The target is a DUF1493 family protein from Enterobacteriaceae, and the sequence may be one domain of it: MAFLTYDTRLFHDLHLFGDTAEDVLEILQREFNVDMSPFQFNKYFPAEFSKDVKYIDKLNTLLFFKLDILASKYFTSIKKKVDEIYGNYHPLTLGMIEMSIMEKKWVSPIK

The starting binder is an antibody Fv, a heavy-chain and a light-chain variable domain: VH: QVQLQESGGGLVQPRGSLKLSCAASGFKFSKDTMNWVRQAPGKGLEWVARIRTKVVNYATYYADSVRDRFTISRDDSQSMLYLQMNNLKTEDTGIYYCVRNLNLGIDDYWGQGTTLTVSS VL: DIQLTQSPSSLAVSAGEKVTMNCKSSQNLLGFFGFFTFLAWYRQKPGQSPKLLIYWASNRASGVPDRFTGSGSGTDFTLTISSVQAEDLAVYYCKQHLRGTTFGGGTKLEIK

In silico complex, binder last:
Amino acid sequence: MAFLTYDTRLFHDLHLFGDTAEDVLEILQREFNVDMSPFQFNKYFPAEFSKDVKYIDKLNTLLFFKLDILASKYFTSIKKKVDEIYGNYHPLTLGMIEMSIMEKKWVSPIK
Amino acid sequence: QVQLQESGGGLVQPRGSLKLSCAASGFKFSKDTMNWVRQAPGKGLEWVARIRTKVVNYATYYADSVRDRFTISRDDSQSMLYLQMNNLKTEDTGIYYCVRNLNLGIDDYWGQGTTLTVSS
Amino acid sequence: DIQLTQSPSSLAVSAGEKVTMNCKSSQNLLGFFGFFTFLAWYRQKPGQSPKLLIYWASNRASGVPDRFTGSGSGTDFTLTISSVQAEDLAVYYCKQHLRGTTFGGGTKLEIK
Repeated sequence: MAFLTYDTRLFHDLHLFGDTAEDVLEILQREFNVDMSPFQFNKYFPAEFSKDVKYIDKLNTLLFFKLDILASKYFTSIKKKVDEIYGNYHPLTLGMIEMSIMEKKWVSPIK
Repeated sequence: QVQLQESGGGLVQPRGSLKLSCAASGFKFSKDTMNWVRQAPGKGLEWVARIRTKVVNYATYYADSVRDRFTISRDDSQSMLYLQMNNLKTEDTGIYYCVRNLNLGIDDYWGQGTTLTVSS
Repeated sequence: DIQLTQSPSSLAVSAGEKVTMNCKSSQNLLGFFGFFTFLAWYRQKPGQSPKLLIYWASNRASGVPDRFTGSGSGTDFTLTISSVQAEDLAVYYCKQHLRGTTFGGGTKLEIK
């Protein structure tokens, strides 16, 4: 596990998306009383069962079974698609989470 | 005292429609993700649908077996969860449970269930 | 999709015996940057709705007796009942929550 800093990104570095990312946001609202009304989920995370998540799951399956060596052209094609997917989402950092808890309102650098 | 009470089950012909309801009390319904889980007679549990809360725009998710036929919805002002089921098939037969999720995989309270039978 | 395979499908034991049942996942269930294993166990007594026993692989839910122990990690998980009692007659299900929600096929426990 990588060292966590305020610049650590939930989706890009910690691979939170879909259900687990939605859980975190609901916890912010319920347990920390953060006003999440300005929050836009799809700016930061792909939804569970989306096409983007299916590509990410394919890549993870290939890596788990060590098929990146045995099926290198297919792996390269899937990895390129997944890299593009990560580029389509704005980073959401641990620092943004902390600031939002302190402010009791969703705080985003994108205004 | 969390309470979840399902209702609206019954006997329906194939390709028919039915709407299930779940009345919730004893907790802040609007702050919790809700699920429907079903169980065919003598079979195991199958997750059917999930509806999130306002913070994630009431996002909805469906099992492949029911996608495009079932619609989950909620009314936070009345603390009600719904499942609209269209184009019903015999394999949809079973007990349908209303389930509260406390996040991070904790489905801590299940209702008593309501029975749907799809038969010609 | 993540598949969960439970074994055995059924078993019968005498009261007081130790019971072990297994759940195997098609994918590693460790998530949230390594802090949580998204595997839970439920007990469903005859004629009743399921009840949560174990969450995050090994955490006992409130009110669950100490004889129930969840263990395992990654893809291989175990529910152990250290001294089975008559009220433990039930079907036991594992569930994953890492990618959507999937249940295992269940293990039926009978008390002789």

The prefixes H: and L: mark the binder's heavy and light chains, and residues without a prefix belong to the target. Numbers run sequentially along each chain rather than following an antibody numbering scheme.

The heavy chain faces a helical stretch of the target rich in acidic residues: Asp19, Glu22, Asp23 and Glu26, with Ile27 and the basic Arg30 close by. In the starting model, H:Arg50 and H:Arg52 form salt bridges with this acidic patch, while H:Leu104 rests against Asp23 and Ile27. The light chain covers a greasier area, where a run of phenylalanines in CDR-L1 meets residues such as Leu4, Leu14 and Leu16.

All structures and outcomes here are computed, not measured, and whether any of these designs really binds is unknown. Each mutant carries one edit to the incumbent, the best design so far, and replaces it only if predicted to bind better.

### Mutant 1: histidine in place of H:Thr53

Q: H:Thr53 sits in CDR-H2. Its backbone and its side chain both hydrogen-bond to the target's Glu26, and it also rests against that residue. If the histidine variant were made, would it lose grip on the target?

A: Yes, its grip is predicted to loosen by a large margin, so the incumbent stays. The model finds no binding arrangement it can trust, so the new contacts are unknown. Histidine is much bulkier than threonine, and a lack of room beside Glu26 may be the trouble.

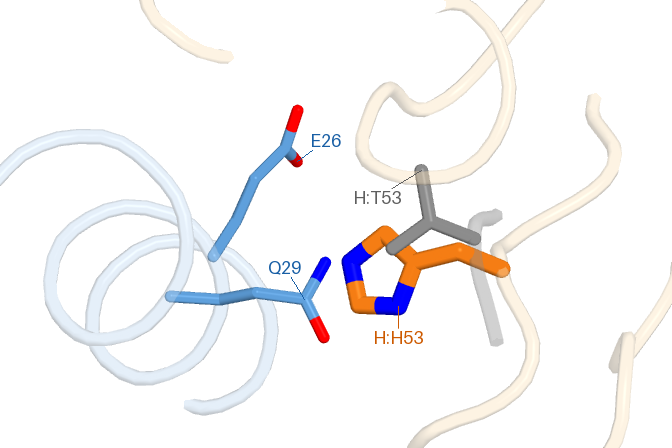
Histidine (orange) in place of H:Thr53 (gray), with the target's Glu26 and Gln29 in blue. The close-ups each come from a single predicted structure, whose polar contacts are dashed; the discussion ignores those that don't recur across predictions.

### Mutant 2: glycine in place of H:Ala59

Q: H:Ala59, also in CDR-H2, only grazes the target's Glu22. What is the expected binding outcome of trimming it to glycine?

A: Probably unchanged binding, so the incumbent stays. The glycine has no lasting contact with the target. Alanine's small side chain was contributing little here, which likely explains why losing it costs so little.

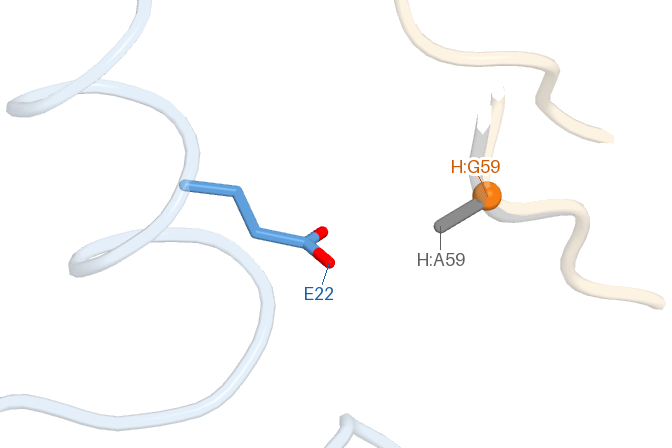
Glycine in place of H:Ala59, near the target's Glu22.

### Mutant 3: isoleucine in place of H:Arg52

Q: H:Arg52 lies in CDR-H2, in the middle of the acidic patch. Its side chain forms salt bridges with Asp19, Glu22, Asp23 and Glu26, hydrogen-bonds to the backbone of Asp19, and lies against Glu22. Where does the isoleucine variant stand relative to the incumbent in terms of binding the target?

A: Far behind it, by prediction, and the incumbent stays. Again the model settles on no reliable pose. The likely reason is charge: isoleucine is greasy and uncharged, so it can't form any of arginine's salt bridges.

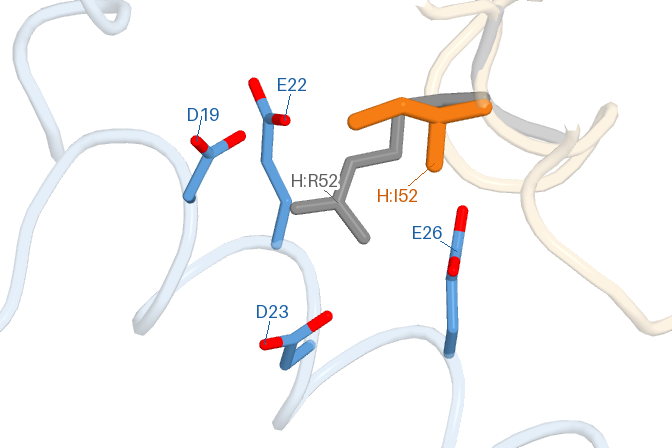
Isoleucine in place of H:Arg52, laid onto the earlier design's pose, with the target's Asp19, Glu22, Asp23 and Glu26.

### Mutant 4: tyrosine in place of H:Thr53

Q: Back at H:Thr53, the incumbent still has its backbone and side-chain hydrogen bonds to Glu26. If the tyrosine variant were made, would it lose grip on the target?

A: Yes, a large loss of grip is predicted, and the incumbent stays. No trustworthy pose emerges, so there are no new contacts to read. Tyrosine, like histidine, puts a large ring where a small side chain was, which fits the idea that space is tight here.

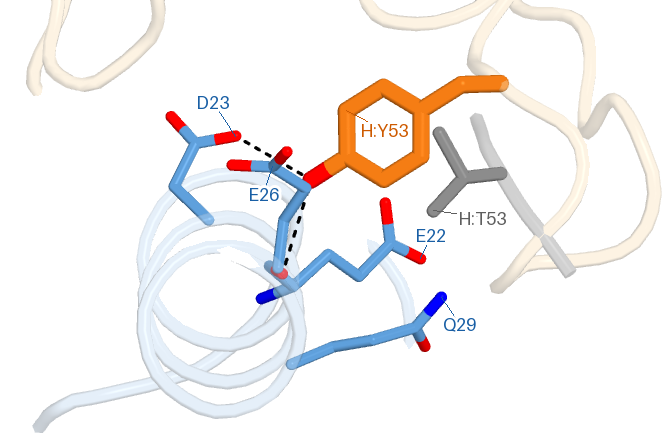
Tyrosine in place of H:Thr53, with the target's Glu22, Asp23, Glu26 and Gln29.

### Mutant 5: glutamate in place of H:Leu102

Q: H:Leu102 is in CDR-H3, where its backbone hydrogen-bonds to the target's Arg30. What is the expected binding outcome of putting a glutamate there, with a charge opposite to arginine's?

A: Probably diminished binding, so the incumbent stays. The glutamate makes only slight contact with Arg30. The backbone hydrogen bond is gone and no salt bridge appears in its place, which may account for the drop.

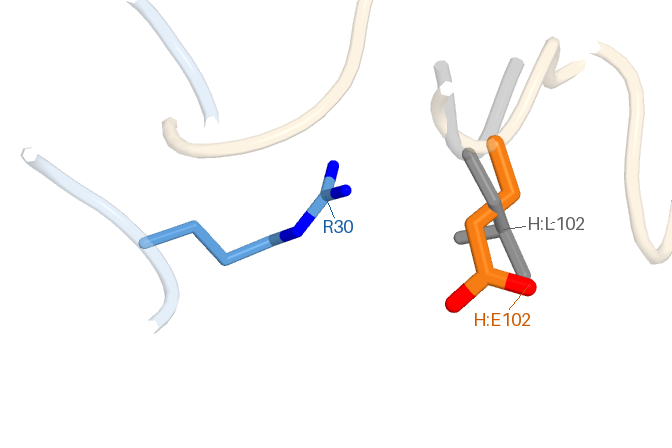
Glutamate in place of H:Leu102, with the target's Arg30.

### Mutant 6: tyrosine in place of H:Leu104

Q: H:Leu104, further along CDR-H3, rests against Asp23 and Ile27, and its backbone hydrogen-bonds to Asp23. Where does the tyrosine variant stand relative to the incumbent?

A: Far behind, according to the prediction, and the incumbent stays. The model offers no dependable pose. Tyrosine is larger and more polar than leucine, so it may be a poor match for the space beside Ile27.

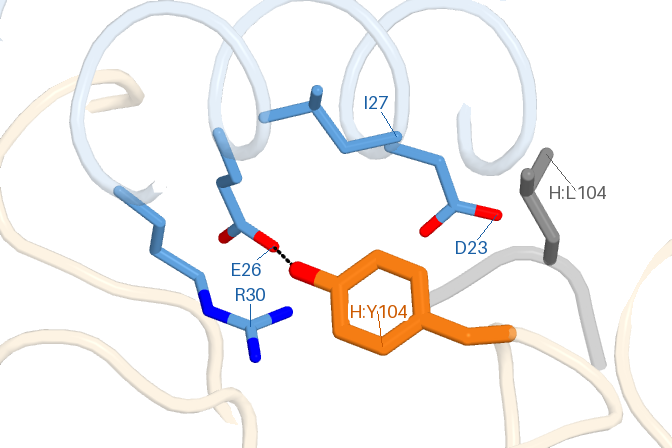
Tyrosine in place of H:Leu104, with the target's Asp23, Glu26, Ile27 and Arg30.

### Mutant 7: tyrosine in place of H:Asp32

Q: H:Asp32, in CDR-H1, forms a salt bridge with the target's Arg30. If the tyrosine variant were made, giving up that charge pair, would it lose grip on the target?

A: No, its grip is predicted to tighten, and this mutant becomes the incumbent. The tyrosine lies against Arg30 instead. Elsewhere, H:Tyr61 loses its contacts with Glu48 and Phe49. Aromatic rings often pair well with arginine, and the swap also removes a negative charge from a binder facing an acidic patch; either could contribute.

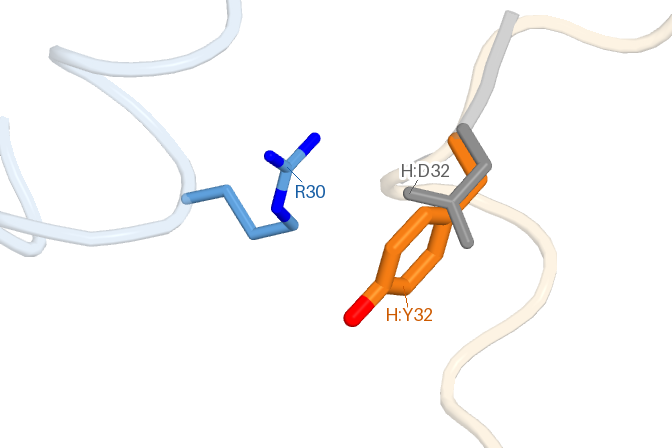
Tyrosine in place of H:Asp32, with the target's Arg30.

### Mutant 8: tryptophan in place of H:Val55

Q: The incumbent now carries H:Tyr32. Its H:Val55, in CDR-H2, nestles against Glu26 and Met36. What is the expected binding outcome of a tryptophan there?

A: Probably diminished binding, so the incumbent stays. The tryptophan keeps Met36 and reaches Gln29, but loses Glu26. L:His97 even gains a hydrogen bond to Asp23. More surface doesn't pay off here, perhaps because so large a ring disturbs a spot that suits a small side chain.

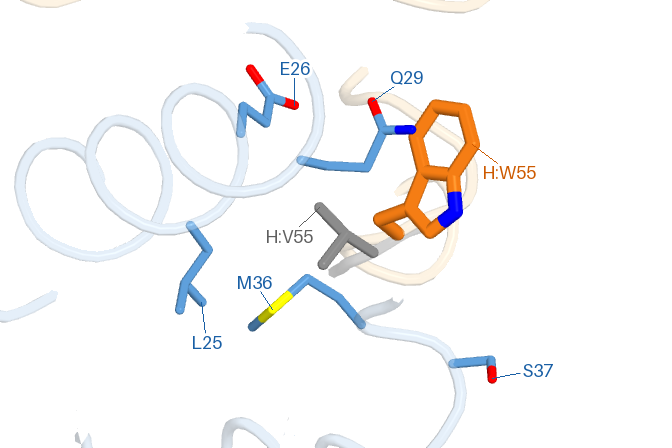
Tryptophan in place of H:Val55, with the target's Leu25, Glu26, Gln29, Met36 and Ser37.

### Mutant 9: glycine in place of H:Lys31

Q: H:Lys31, in CDR-H1, lies against the target's Arg30 and hydrogen-bonds to it through its backbone. Where does the glycine variant, with no side chain, stand relative to the incumbent?

A: Roughly level with it, by prediction, and the incumbent stays. The glycine keeps the backbone hydrogen bond and loses the side-chain contact. Since lysine and Arg30 are both positively charged, that lost contact was probably worth little.

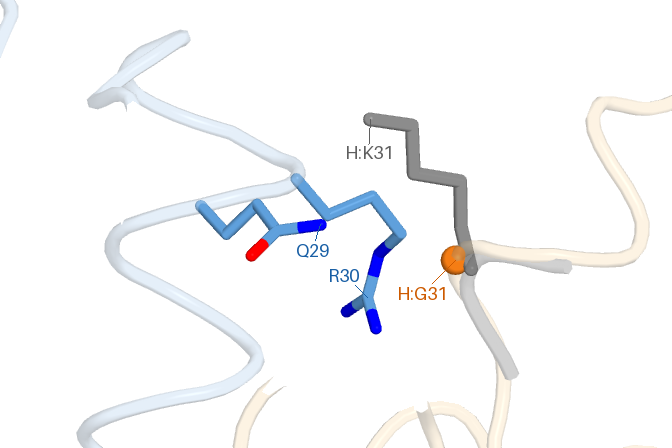
Glycine in place of H:Lys31, with the target's Gln29 and Arg30.

### Mutant 10: methionine in place of L:Arg99

Q: L:Arg99, in CDR-L3, rests on Phe17 and forms salt bridges with Glu48 and Asp57. If the methionine variant were made, would it lose grip on the target?

A: No, its grip is predicted to stay about the same, and the incumbent stays. Methionine makes no lasting contact with the target, while H:Val56 gains one with Glu26. The contacts don't fully explain this result, but these salt bridges seem to matter less than their charges suggest.

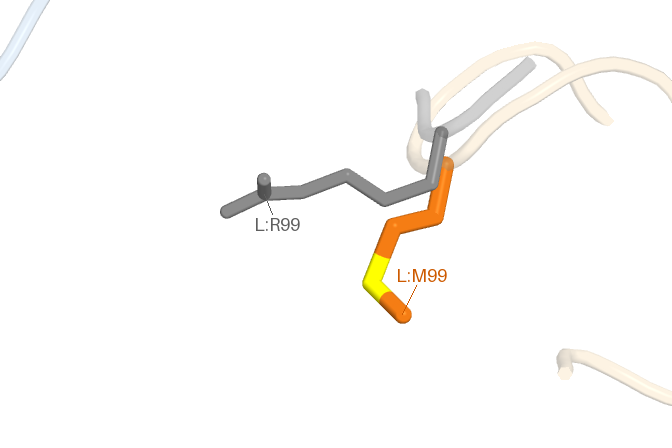
Methionine in place of L:Arg99, with the old binder laid onto the new pose; no target residue is close enough to be drawn.

### Mutant 11: arginine in place of H:Leu104

Q: H:Leu104 still touches Asp23 and Ile27 and keeps its backbone hydrogen bond to Asp23. What is the expected binding outcome of an arginine here, beside so many acids?

A: Probably much diminished binding, so the incumbent stays. The arginine does form salt bridges with Asp19 and Asp23. But the contact with Ile27 and the backbone hydrogen bond disappear, H:Arg50 loses its salt bridge with Asp19, and H:Asn103 lets go of Asp23. The new charge pairs seem to come at the expense of contacts already in place.

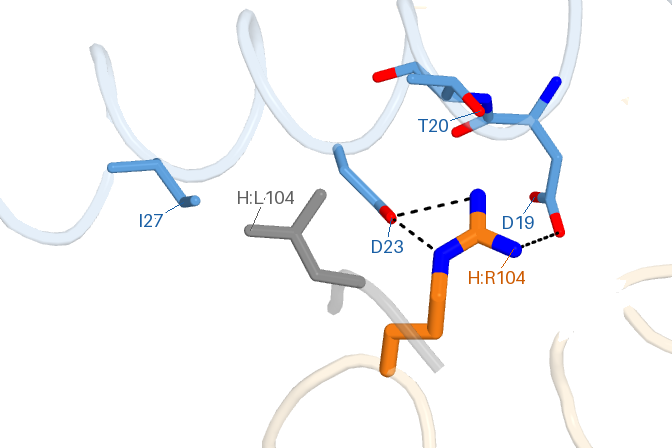
Arginine in place of H:Leu104, with the target's Asp19, Thr20, Asp23 and Ile27.

### Mutant 12: histidine in place of H:Thr53, with H:Tyr32 present

Q: This edit returns on the newer incumbent, where H:Thr53 still hydrogen-bonds to Glu26 through both backbone and side chain. Where does the histidine variant stand relative to the incumbent this time?

A: Far behind once more, by prediction, and the incumbent stays. This time there is a pose to read: the histidine still rests against Glu26, but both hydrogen bonds are missing. Touching Glu26 doesn't appear to make up for losing them.

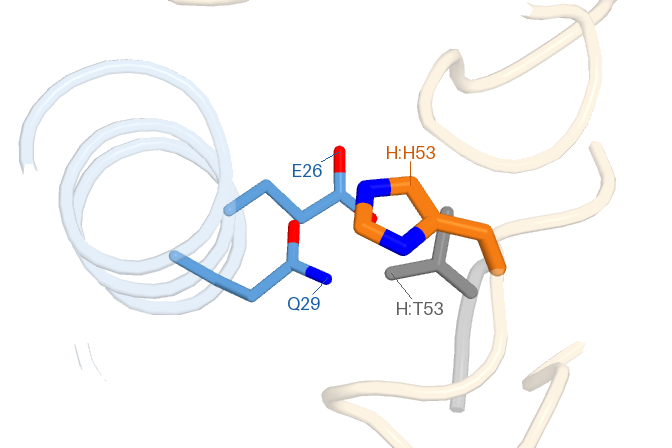
Histidine in place of H:Thr53 in the newer incumbent, with the target's Glu26 and Gln29.

### Mutant 13: arginine in place of H:Asn101

Q: H:Asn101, in CDR-H3, just brushes Asp23. If the arginine variant were made, would it lose grip on the target?

A: No, its grip is predicted to stay about the same, so the incumbent stays. The arginine forms salt bridges with Asp19 and Asp23, and H:Arg50 gains one with Glu48. Against that, H:Asn103 loses its contacts with Asp23 and H:Val55 loses Glu26. Gains and losses may simply cancel.

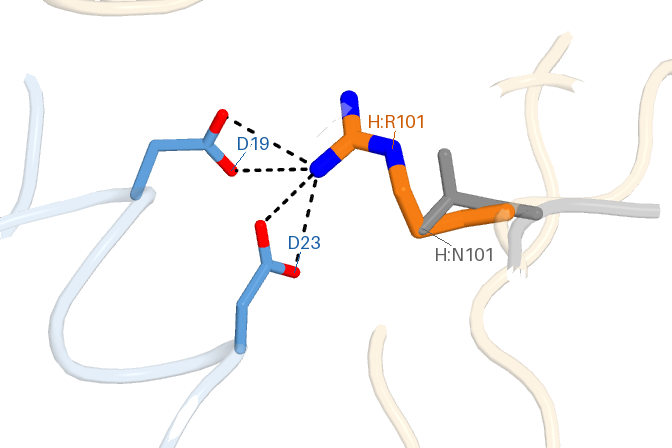
Arginine in place of H:Asn101, with the target's Asp19 and Asp23.

### Mutant 14: asparagine in place of H:Leu104

Q: H:Leu104 comes up again, with the same contacts to Asp23 and Ile27. What is the expected binding outcome of asparagine, which is smaller than the earlier replacements but polar?

A: Probably much diminished binding, and the incumbent stays. The asparagine only skims Asp23 and Ile27, the backbone hydrogen bond is lost, and H:Asn103 gives up hydrogen bonds to Asp23 and Glu26. A polar side chain is likely a weak partner for greasy Ile27.

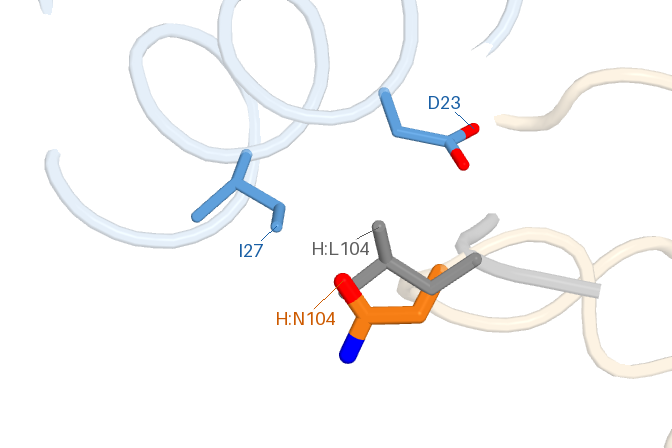
Asparagine in place of H:Leu104, with the target's Asp23 and Ile27.

### Mutant 15: asparagine in place of L:Leu98

Q: L:Leu98, in CDR-L3, makes only glancing contact with Glu48. Where does the asparagine variant stand relative to the incumbent?

A: Ahead of it, by prediction, so this mutant becomes the incumbent. The asparagine itself merely grazes Thr20. Elsewhere, H:Arg52 settles against Asp23, H:Val56 against Glu26 and H:Tyr61 against Asp19, while L:Phe32 and L:Phe33 lose contacts with Leu16, Val24 and Leu14. These mixed shifts don't clearly explain the gain.

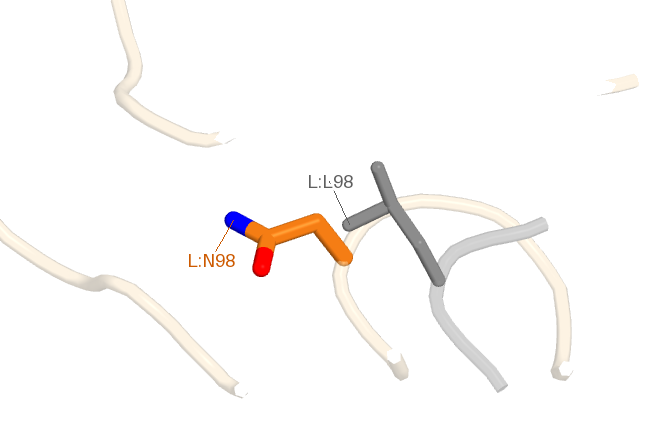
Asparagine in place of L:Leu98; no target residue is close enough to be drawn.

### The best design, and what this target wants

The overall best is this last mutant, which carries tyrosine in place of H:Asp32 and asparagine in place of L:Leu98. It is predicted to bind far better than the start, with moderate confidence in its modelled interface: VH: QVQLQESGGGLVQPRGSLKLSCAASGFKFSKYTMNWVRQAPGKGLEWVARIRTKVVNYATYYADSVRDRFTISRDDSQSMLYLQMNNLKTEDTGIYYCVRNLNLGIDDYWGQGTTLTVSS VL: DIQLTQSPSSLAVSAGEKVTMNCKSSQNLLGFFGFFTFLAWYRQKPGQSPKLLIYWASNRASGVPDRFTGSGSGTDFTLTISSVQAEDLAVYYCKQHNRGTTFGGGTKLEIK

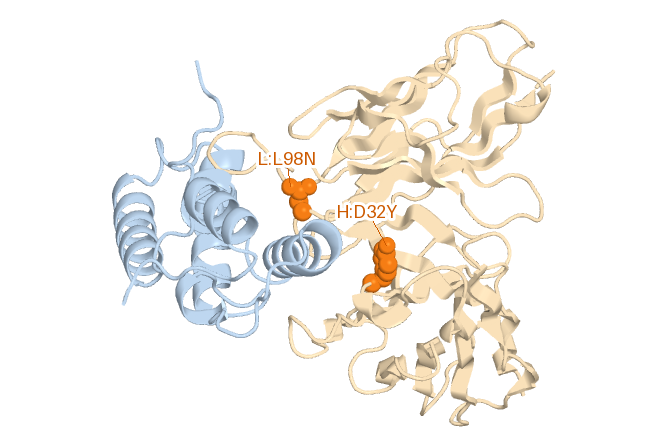
The whole final complex, with the target in pale blue, the binder in pale orange, and the side chains that differ from the start as orange spheres.

The predictions favor a heavy chain that answers the acidic helix with a well-placed positive charge. H:Arg52 is the clearest case, and a greasy replacement there is predicted to be very costly. H:Arg50 also pairs with Asp19, though no edit tests it. Beside them, position 53 wants a small side chain that can hydrogen-bond to Glu26, and the bulky rings of histidine and tyrosine both fare badly.

Position 104 wants leucine: tyrosine, arginine and asparagine all fall far behind. Position 55 favors compact valine over tryptophan, and position 102 favors leucine over glutamate. At position 32, facing Arg30, an aromatic tyrosine is predicted to beat an acidic aspartate.

Extra charge is no sure route to tighter binding. New salt bridges accompany a large predicted loss at position 104 and no real change at 101, so avoid buying them with contacts that already work. H:Ala59, H:Lys31 and L:Arg99 each tolerate the one replacement tried, which may leave room to adjust other properties there.

On the light chain, asparagine at position 98 is favored for reasons the contacts leave open. The CDR-L1 phenylalanines cover the target's greasy area, but no edit tests them, so their importance remains an inference.